# Tuning a minibinder against an Apibacter nuclear transport factor 2 family protein

The starting design is an 88-residue helical minibinder that rests its second and third helices against a nuclear transport factor 2 family protein from Apibacter. All structures and binding outcomes here are computed, and none has been measured.

Target sequence: MQLNIKNKNIQLEEAIKQSIRQLIHSMVQNDLNTIDKLLDKDFTLTHITGYVQSKSEWLDNMRSEKMKYYSSKETELYLKINYNKAIVLIRNYIDANIGGSRKNWRLQQKFELDNRDTSWIITKSVASLF

Starting binder: EEEELDEEARELARRFQELISALRNAKSPEEVREIFREAERFYYRYRREAEKRGRPPESKIFYEFFEELEALAAEVAERLQERKREEQ

The two are predicted to dock like this:
Amino acid sequence: MQLNIKNKNIQLEEAIKQSIRQLIHSMVQNDLNTIDKLLDKDFTLTHITGYVQSKSEWLDNMRSEKMKYYSSKETELYLKINYNKAIVLIRNYIDANIGGSRKNWRLQQKFELDNRDTSWIITKSVASLF
Amino acid sequence: EEEELDEEARELARRFQELISALRNAKSPEEVREIFREAERFYYRYRREAEKRGRPPESKIFYEFFEELEALAAEVAERLQERKREEQ
Repeated sequence: MQLNIKNKNIQLEEAIKQSIRQLIHSMVQNDLNTIDKLLDKDFTLTHITGYVQSKSEWLDNMRSEKMKYYSSKETELYLKINYNKAIVLIRNYIDANIGGSRKNWRLQQKFELDNRDTSWIITKSVASLF
Repeated sequence: EEEELDEEARELARRFQELISALRNAKSPEEVREIFREAERFYYRYRREAEKRGRPPESKIFYEFFEELEALAAEVAERLQERKREEQ
């Protein structure tokens, strides 16, 4: 009983981390179909400026390469689970071109996720610098 | 009518320059966010006024100004964060 609960918790944590890591990997690969599947219909992204961007606007910006991600290096990941909800705080060095300015950004992203049957769907992202 | 449009254009340019100046003088990333929030409020107010007058609410010129303002805000926020890191 106790071992099965511990293994289930490990699997739960790995599924959540995989959703976030798959999202970031897909951003770098410009795999918009995978990104679309990982995100809730009402997903929003808050930029470091405080601008709140819709899912469709974010995807459009990546499609047009107004936002382009070249590489990422994960440095920290913190996870908090509350039943069917999770929060992931992840820090990356991200090489990205944003608005014609290509930089190596030290980006912290706070993600919210909901458990939807067989997968963890990402519902919100808030970006800041670290 | 043409003079009204010129006055609106001058007012728009003045507000844009005020927001640029405020961003350049910001002392923290939090101040950058507050200034940009003001820019958003101005942008949406402008669009509503244009719609009331039966004109296209977004000239491409104003949309381009708003995008440039966000790019400046991101640049300033990064510079301020870098200074914080150097002070550690």

The binder's Arg33, Phe36, Phe66, Glu70 and Ala73 gather around the target's Thr49 to Tyr51, and its Glu67 forms a salt bridge with target Lys66. Farther along helix 3, Glu78, Gln81 and Arg85 reach the target's Trp105, Arg106, Leu129 and Phe130. Each mutant is made from and compared with the incumbent, the best design so far.

## 1. Arg33 to Gln, Phe36 to Leu

This pair of helix 2 mutations is predicted to impair binding. In the incumbent, Arg33 lies against target Thr49 and Gly50, and Phe36 against target Tyr51. Both replacements are smaller and may cover that patch less well, but the mutant's placement is too uncertain to tell. The starting design stays.

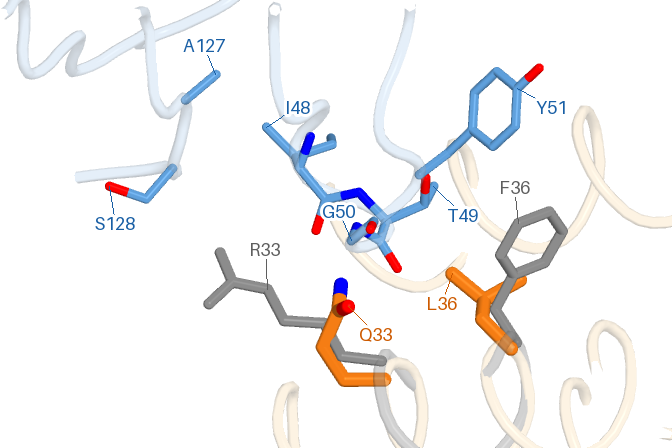
Arg33 to Gln and Phe36 to Leu, overlaid on the earlier pose near target Thr49, Gly50 and Tyr51, with old side chains gray, new ones orange and target residues blue. These views use one predicted model apiece and draw its polar contacts as dashes; the description keeps to bonds found in a majority of the models.

## 2. Tyr44 to Glu, Gln81 to Glu

Predicted affinity falls, and neither mutation is kept. Tyr44 on helix 2 has no regular partner, while Gln81 on helix 3 leans on target Leu129 and Phe130. A charge beside those hydrophobic residues could be costly, though no dependable pose emerges to test the idea.

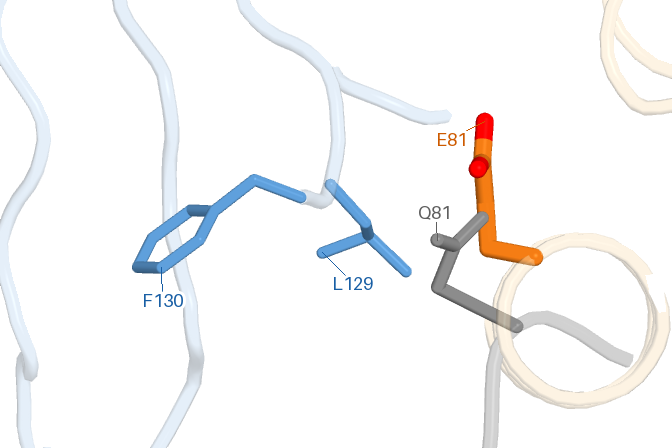
Gln81 to Glu beside target Leu129 and Phe130.

## 3. Phe36 to Leu, Glu75 to Lys

The result is a predicted loss, with no reliable pose, so the incumbent stands. Leu36 again removes a ring from beside target Tyr51. Glu75 on helix 3 only grazes target Lys103, but a lysine there could repel it. Both Leu36 mutants fare poorly, yet neither tests it alone.

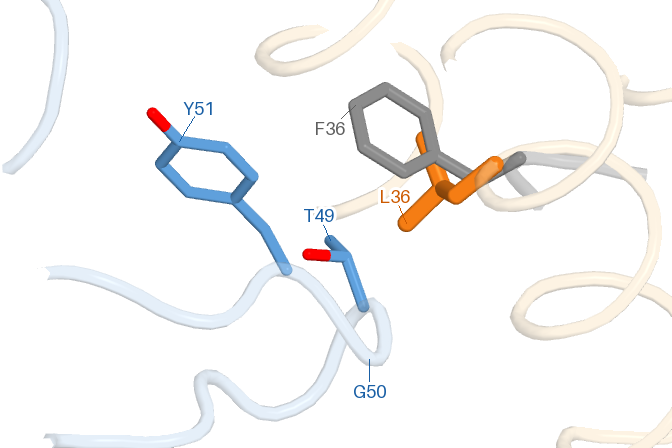
Phe36 to Leu, overlaid on the earlier pose near target Thr49, Gly50 and Tyr51.

## 4. Glu40 to Ser, Arg47 to Lys

Computed binding goes up, making this the new incumbent. On helix 2, Glu40 brushes target Tyr51 and Val52, whereas Ser40 brushes only Tyr51. Neither residue at binder position 47 holds a contact. Removing a charge from this spot may help, but the contacts offer no clear explanation.

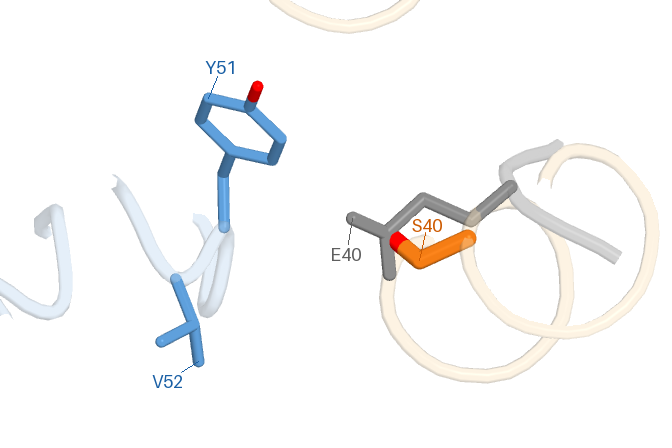
Glu40 to Ser beside target Tyr51 and Val52.

## 5. Phe36 to Met, Glu67 to Met, Ala77 to Val

Together these are predicted to be beneficial, and all three carry forward. Ala77 on helix 3 only skims target Leu129, while the larger Val77 packs against target Ile48, a natural hydrophobic pairing. Binder Glu78 also picks up target Leu129.

Meanwhile, Met36 trades phenylalanine's packing on target Thr49 and Tyr51 for a faint touch of Thr49, and binder Met67 gives up the salt bridge to target Lys66. Neither the ring nor the bridge is indispensable, then. Val77 is a plausible source of the gain, but it is not isolated.

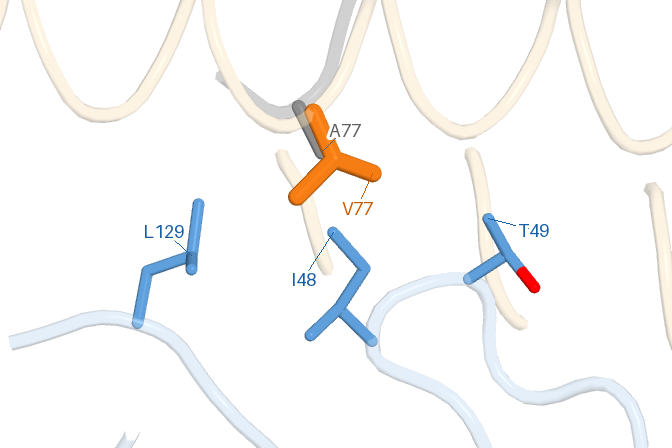
Ala77 to Val among target Ile48, Thr49 and Leu129.

## 6. Met36 to Gln, Glu78 to Arg

Predicted affinity falls sharply, and the mutant is dropped. Met36 has little contact to lose, but Glu78 forms a salt bridge with target Lys103 and lies against target Trp105 and Leu129. Arginine would turn that attraction into repulsion. This is the likelier culprit, although there is no trustworthy pose to confirm it.

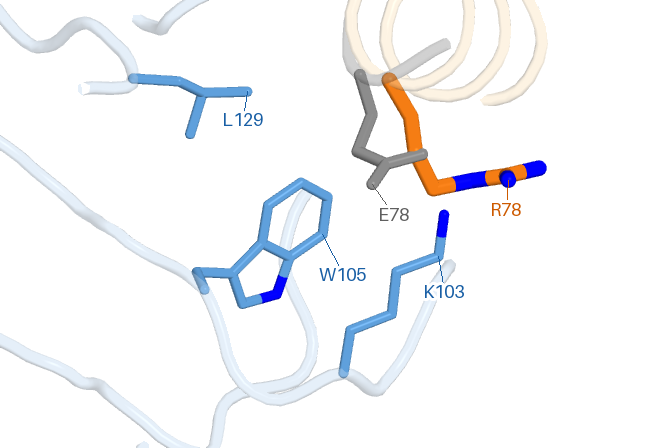
Glu78 to Arg, overlaid on the earlier pose near target Lys103, Trp105 and Leu129.

## 7. Phe66 to Glu, Glu78 to Thr

This combination is predicted to be strongly deleterious, leaving the incumbent in place. Glu66 puts a charge where helix 3 sets a ring against target Tyr51. Thr78 is short and uncharged, so it cannot reproduce the salt bridge to target Lys103. The mutant cannot be placed confidently, and either change could be responsible.

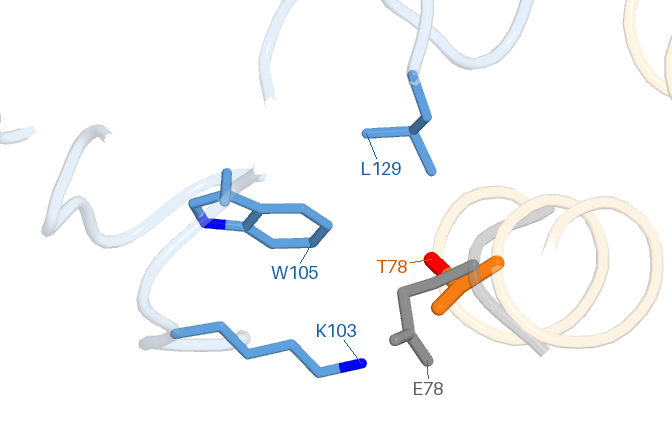
Glu78 to Thr near target Lys103, Trp105 and Leu129.

## 8. Glu70 to Arg, Ala74 to Lys

A large predicted loss follows, and both are discarded. Glu70 hydrogen-bonds to target Thr49 and packs against it and Tyr51, while Ala74 sits just within reach of target Ile48 and Thr49. Long, positive side chains may crowd this part of helix 3 off the target, though the pose is too uncertain to show it.

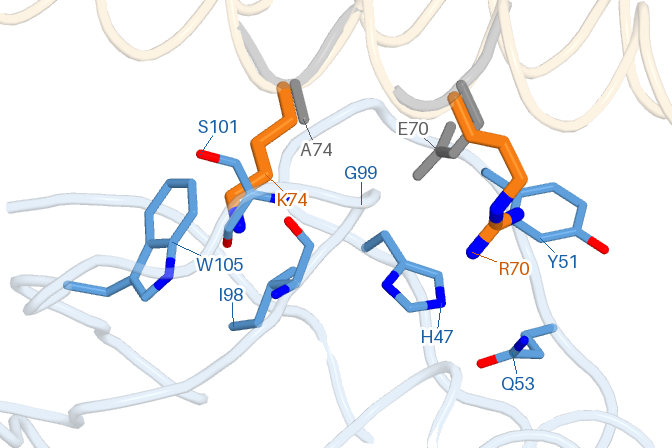
Glu70 to Arg and Ala74 to Lys, overlaid on the earlier pose near target His47, Tyr51, Ile98 and Trp105.

## 9. Glu78 to Gln, Arg85 to Ser

Computed binding goes down, so the incumbent stays. Gln78 keeps target Leu129 but loses Trp105, and the salt bridge to Lys103 becomes a hydrogen bond. Ser85 escapes arginine's like-charge encounter with target Arg106, but surrenders its packing on Arg106 and Phe130 and its hydrogen bond to the Phe130 backbone. Binder Met36 settles onto target Thr49, apparently too little to compensate.

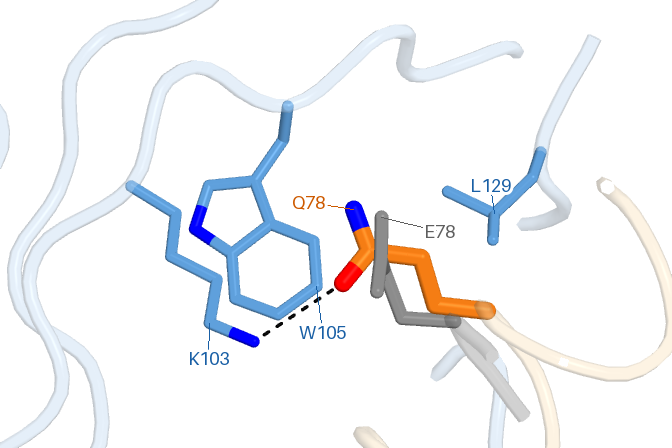
Glu78 to Gln beside target Lys103, Trp105 and Leu129.

## 10. Ser40 to Gln, Glu64 to Ser, Glu68 to Arg

The trio is predicted to improve binding and becomes the incumbent. Where Ser40 hardly reaches target Tyr51, Gln40 packs against Tyr51 and Val52 and hydrogen-bonds to the Val52 backbone. Glutamine has roughly the reach of the original glutamate, but is neutral and can donate hydrogen bonds, which may suit this strand. Positions 64 and 68 on helix 3 make no lasting contact before or after, though their charge changes could contribute.

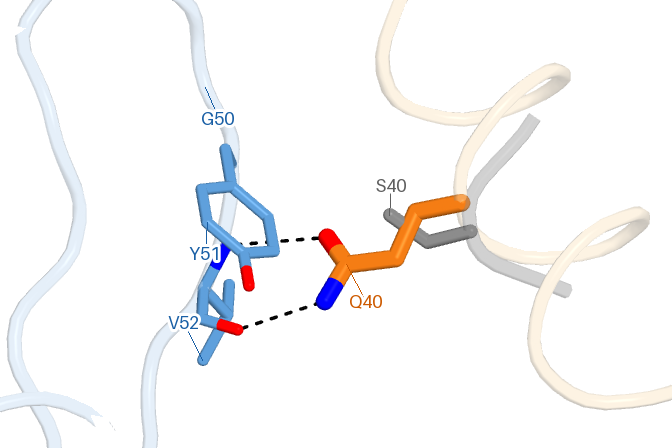
Ser40 to Gln beside target Gly50, Tyr51 and Val52.

## 11. Leu12 to Ala, Ala71 to Gly

Predicted affinity rises, and both mutations are kept. Position 12 on helix 1 stays clear of the target. Ala71 just touches target Gly99, whereas Gly71 makes a backbone hydrogen bond to target Ser101. Glycine usually destabilizes a helix, but here losing the methyl may allow a closer approach. Binder Tyr63 gains a hydrogen bond to target Tyr51 and joins binder Met67 against target Asn61, while Gln40 loses its packing on target Val52.

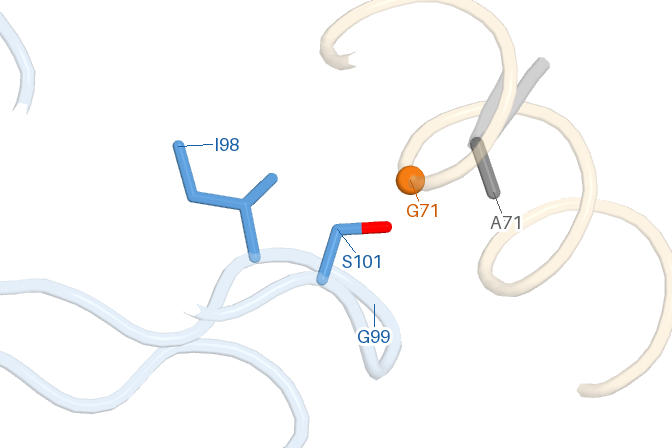
Ala71 to Gly near target Ile98, Gly99 and Ser101.

## 12. Tyr63 to Asn, Arg83 to Glu

These helix 3 mutations give a predicted gain and a new incumbent. Tyr63 hydrogen-bonds to target Tyr51 and Asn61 and packs on the latter. Asn63 keeps a bond to Asn61 and instead packs against and bonds to target Lys66, suggesting that a compact amide suits this polar corner. Position 83 has no steady partner either way. Binder Tyr44 now meets target Glu57, and Arg85 stops packing on target Arg106.

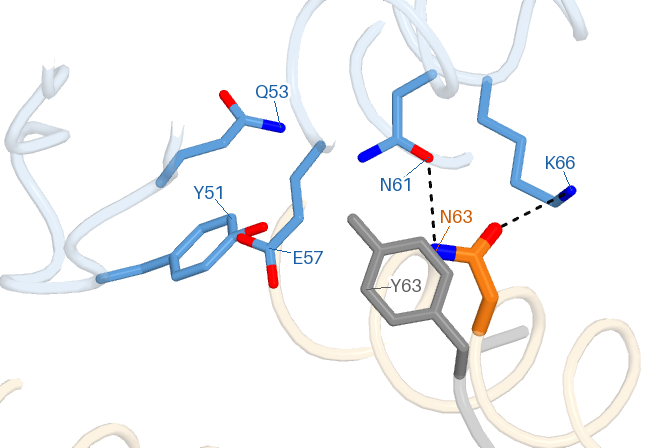
Tyr63 to Asn among target Tyr51, Glu57, Asn61 and Lys66.

## 13. Phe62 to Gly, Phe66 to Glu

Computed binding drops steeply, and the incumbent holds. Glu66 forfeits the packing on target Tyr51 and sits near the like-charged target Glu57. Binder Asn63 also loses target Asn61 and Lys66. Phe62 has no steady target contact, but replacing it with glycine could loosen helix 3.

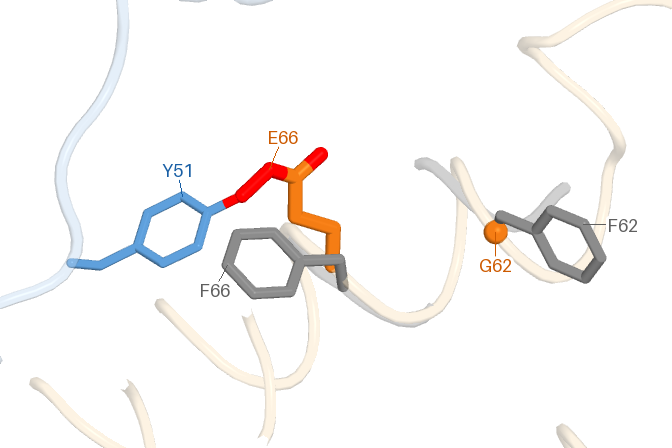
Phe66 to Glu and Phe62 to Gly, with target Tyr51.

## 14. Arg37 to Ala, Phe66 to Glu, Gln81 to Glu

The mutations are predicted to impair binding severely and are not kept. Here Glu66 exchanges the Tyr51 packing for a salt bridge with target Lys66, so repulsion from target Glu57 is unlikely to be the whole story. Position 37 on helix 2 remains out of contact, and Glu81 still rests on target Leu129. Binder Gln40 regains target Val52, but Asn63 loses its bond to target Asn61, and binder Met67 leaves the target's Asn61 and Met67.

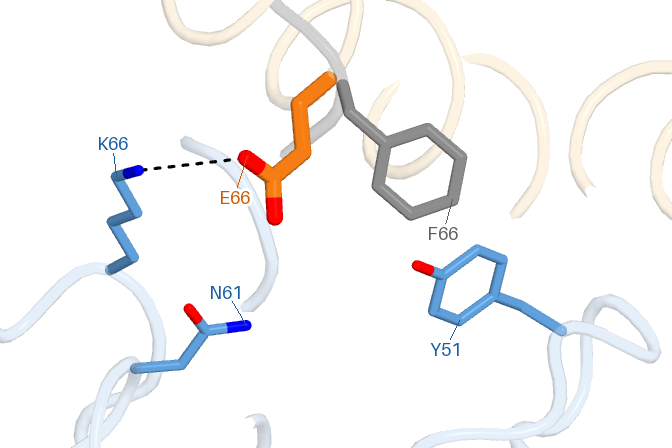
Phe66 to Glu near target Tyr51, Asn61 and Lys66.

## 15. Phe66 to Glu, Glu70 to Leu, Gln81 to Glu

The predicted loss is large, so the incumbent is unchanged. Glu66 hydrogen-bonds to target Tyr51 instead of packing on it. Leu70 keeps target Thr49 and Tyr51 and adds Ile98, but loses His47 and the hydrogen bond to Thr49. Glu81 retains target Leu129. The bonds from binder Asn63 to target Asn61 and from Gly71 to target Ser101 disappear, as does the contact between the two chains' Met67 residues.

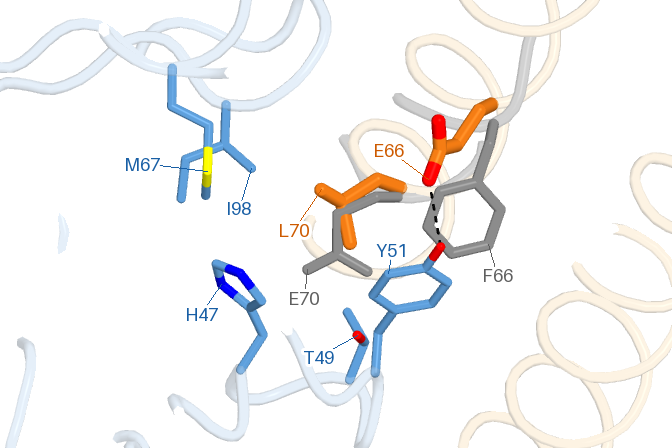
Glu70 to Leu and Phe66 to Glu among target His47, Thr49, Tyr51, Met67 and Ile98.

## 16. Ser21 to Arg, Phe66 to Glu, Gln81 to Glu

This set is predicted to be highly deleterious and is set aside. Position 21 on helix 1 makes no steady contact, Glu81 stays on target Leu129, and Glu66 again pairs with target Lys66. Binder Met67 shifts from target Asn61 toward Gly99, while Asn63 loses its Asn61 bond and Lys66 packing. Every Glu66 mutant does badly whatever accompanies it, which suggests that polar contacts cannot replace the ring against target Tyr51.

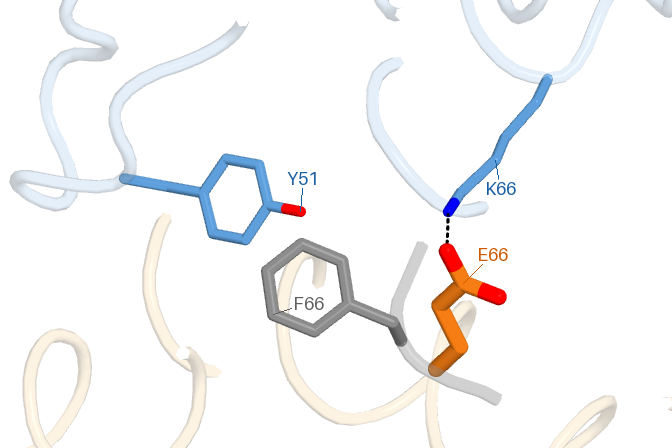
Phe66 to Glu near target Tyr51 and Lys66.

## 17. Phe16 to Leu, Glu70 to Leu

Predicted affinity falls, and neither change is adopted. Leu70 preserves the packing on target His47, Thr49 and Tyr51 and adds Ile98, but cannot hydrogen-bond to Thr49. Binder Lys47 gains a salt bridge to target Glu57. The missing hydrogen bond may outweigh these additions, although Leu16, away from the target on helix 1, could also disturb the binder's fold.

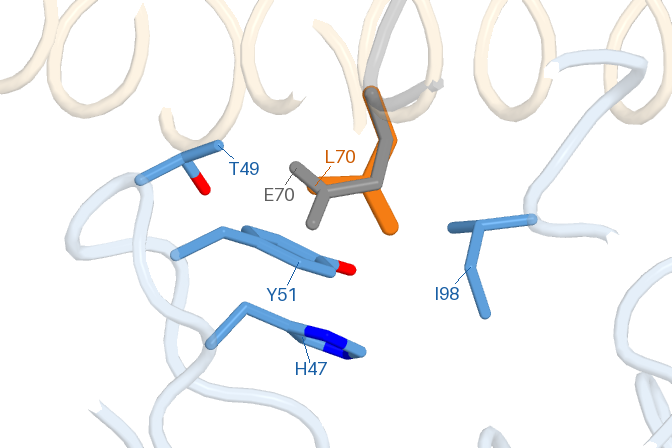
Glu70 to Leu among target His47, Thr49, Tyr51 and Ile98.

## What this target wants from a binder

The best design is mutant 12, with a confidently modelled interface and predicted binding far better than the starting design's.

Final binder: EEEELDEEAREAARRFQELISALRNAKSPEEVREIMREAQRFYYRYKREAEKRGRPPESKIFNSFFMRLEGLAAEVVERLQEEKREEQ

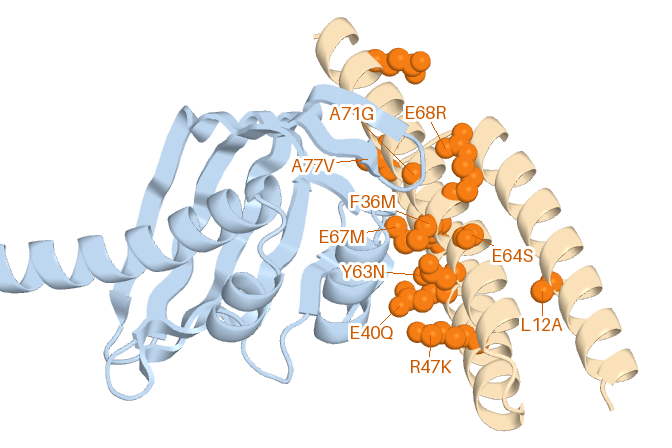
The final complex, with the target pale blue, the binder pale orange and side chains that differ from the start as orange spheres.

The predictions favor close coverage of the target's Ile48 to Val52, though the grouped mutations make every single-position lesson an inference. On the binder, that means an aromatic Phe66 against Tyr51, a Glu70 that both packs and hydrogen-bonds to Thr49, a neutral Gln40 bonding to the Val52 backbone, and a hydrophobic Val77 against Ile48. Arg33 and small alanines at 73 and 74 complete the patch.

Around it, the predictions favor an acidic Glu78 opposite target Lys103, a compact Asn63 by target Asn61 and Lys66, and Gly71 next to target Ser101, which binder Arg68 and Glu75 also hydrogen-bond in the final model. Gln81 and Arg85 hold the far end at target Leu129 and Phe130.

The predictions argue most consistently against glutamate at binder position 66 and against removing the acid at 70 or 78. Leu36, Glu81, lysine at 74 or 75, and Ser85 also appear only in mutants with a predicted loss, though their own shares are unresolved.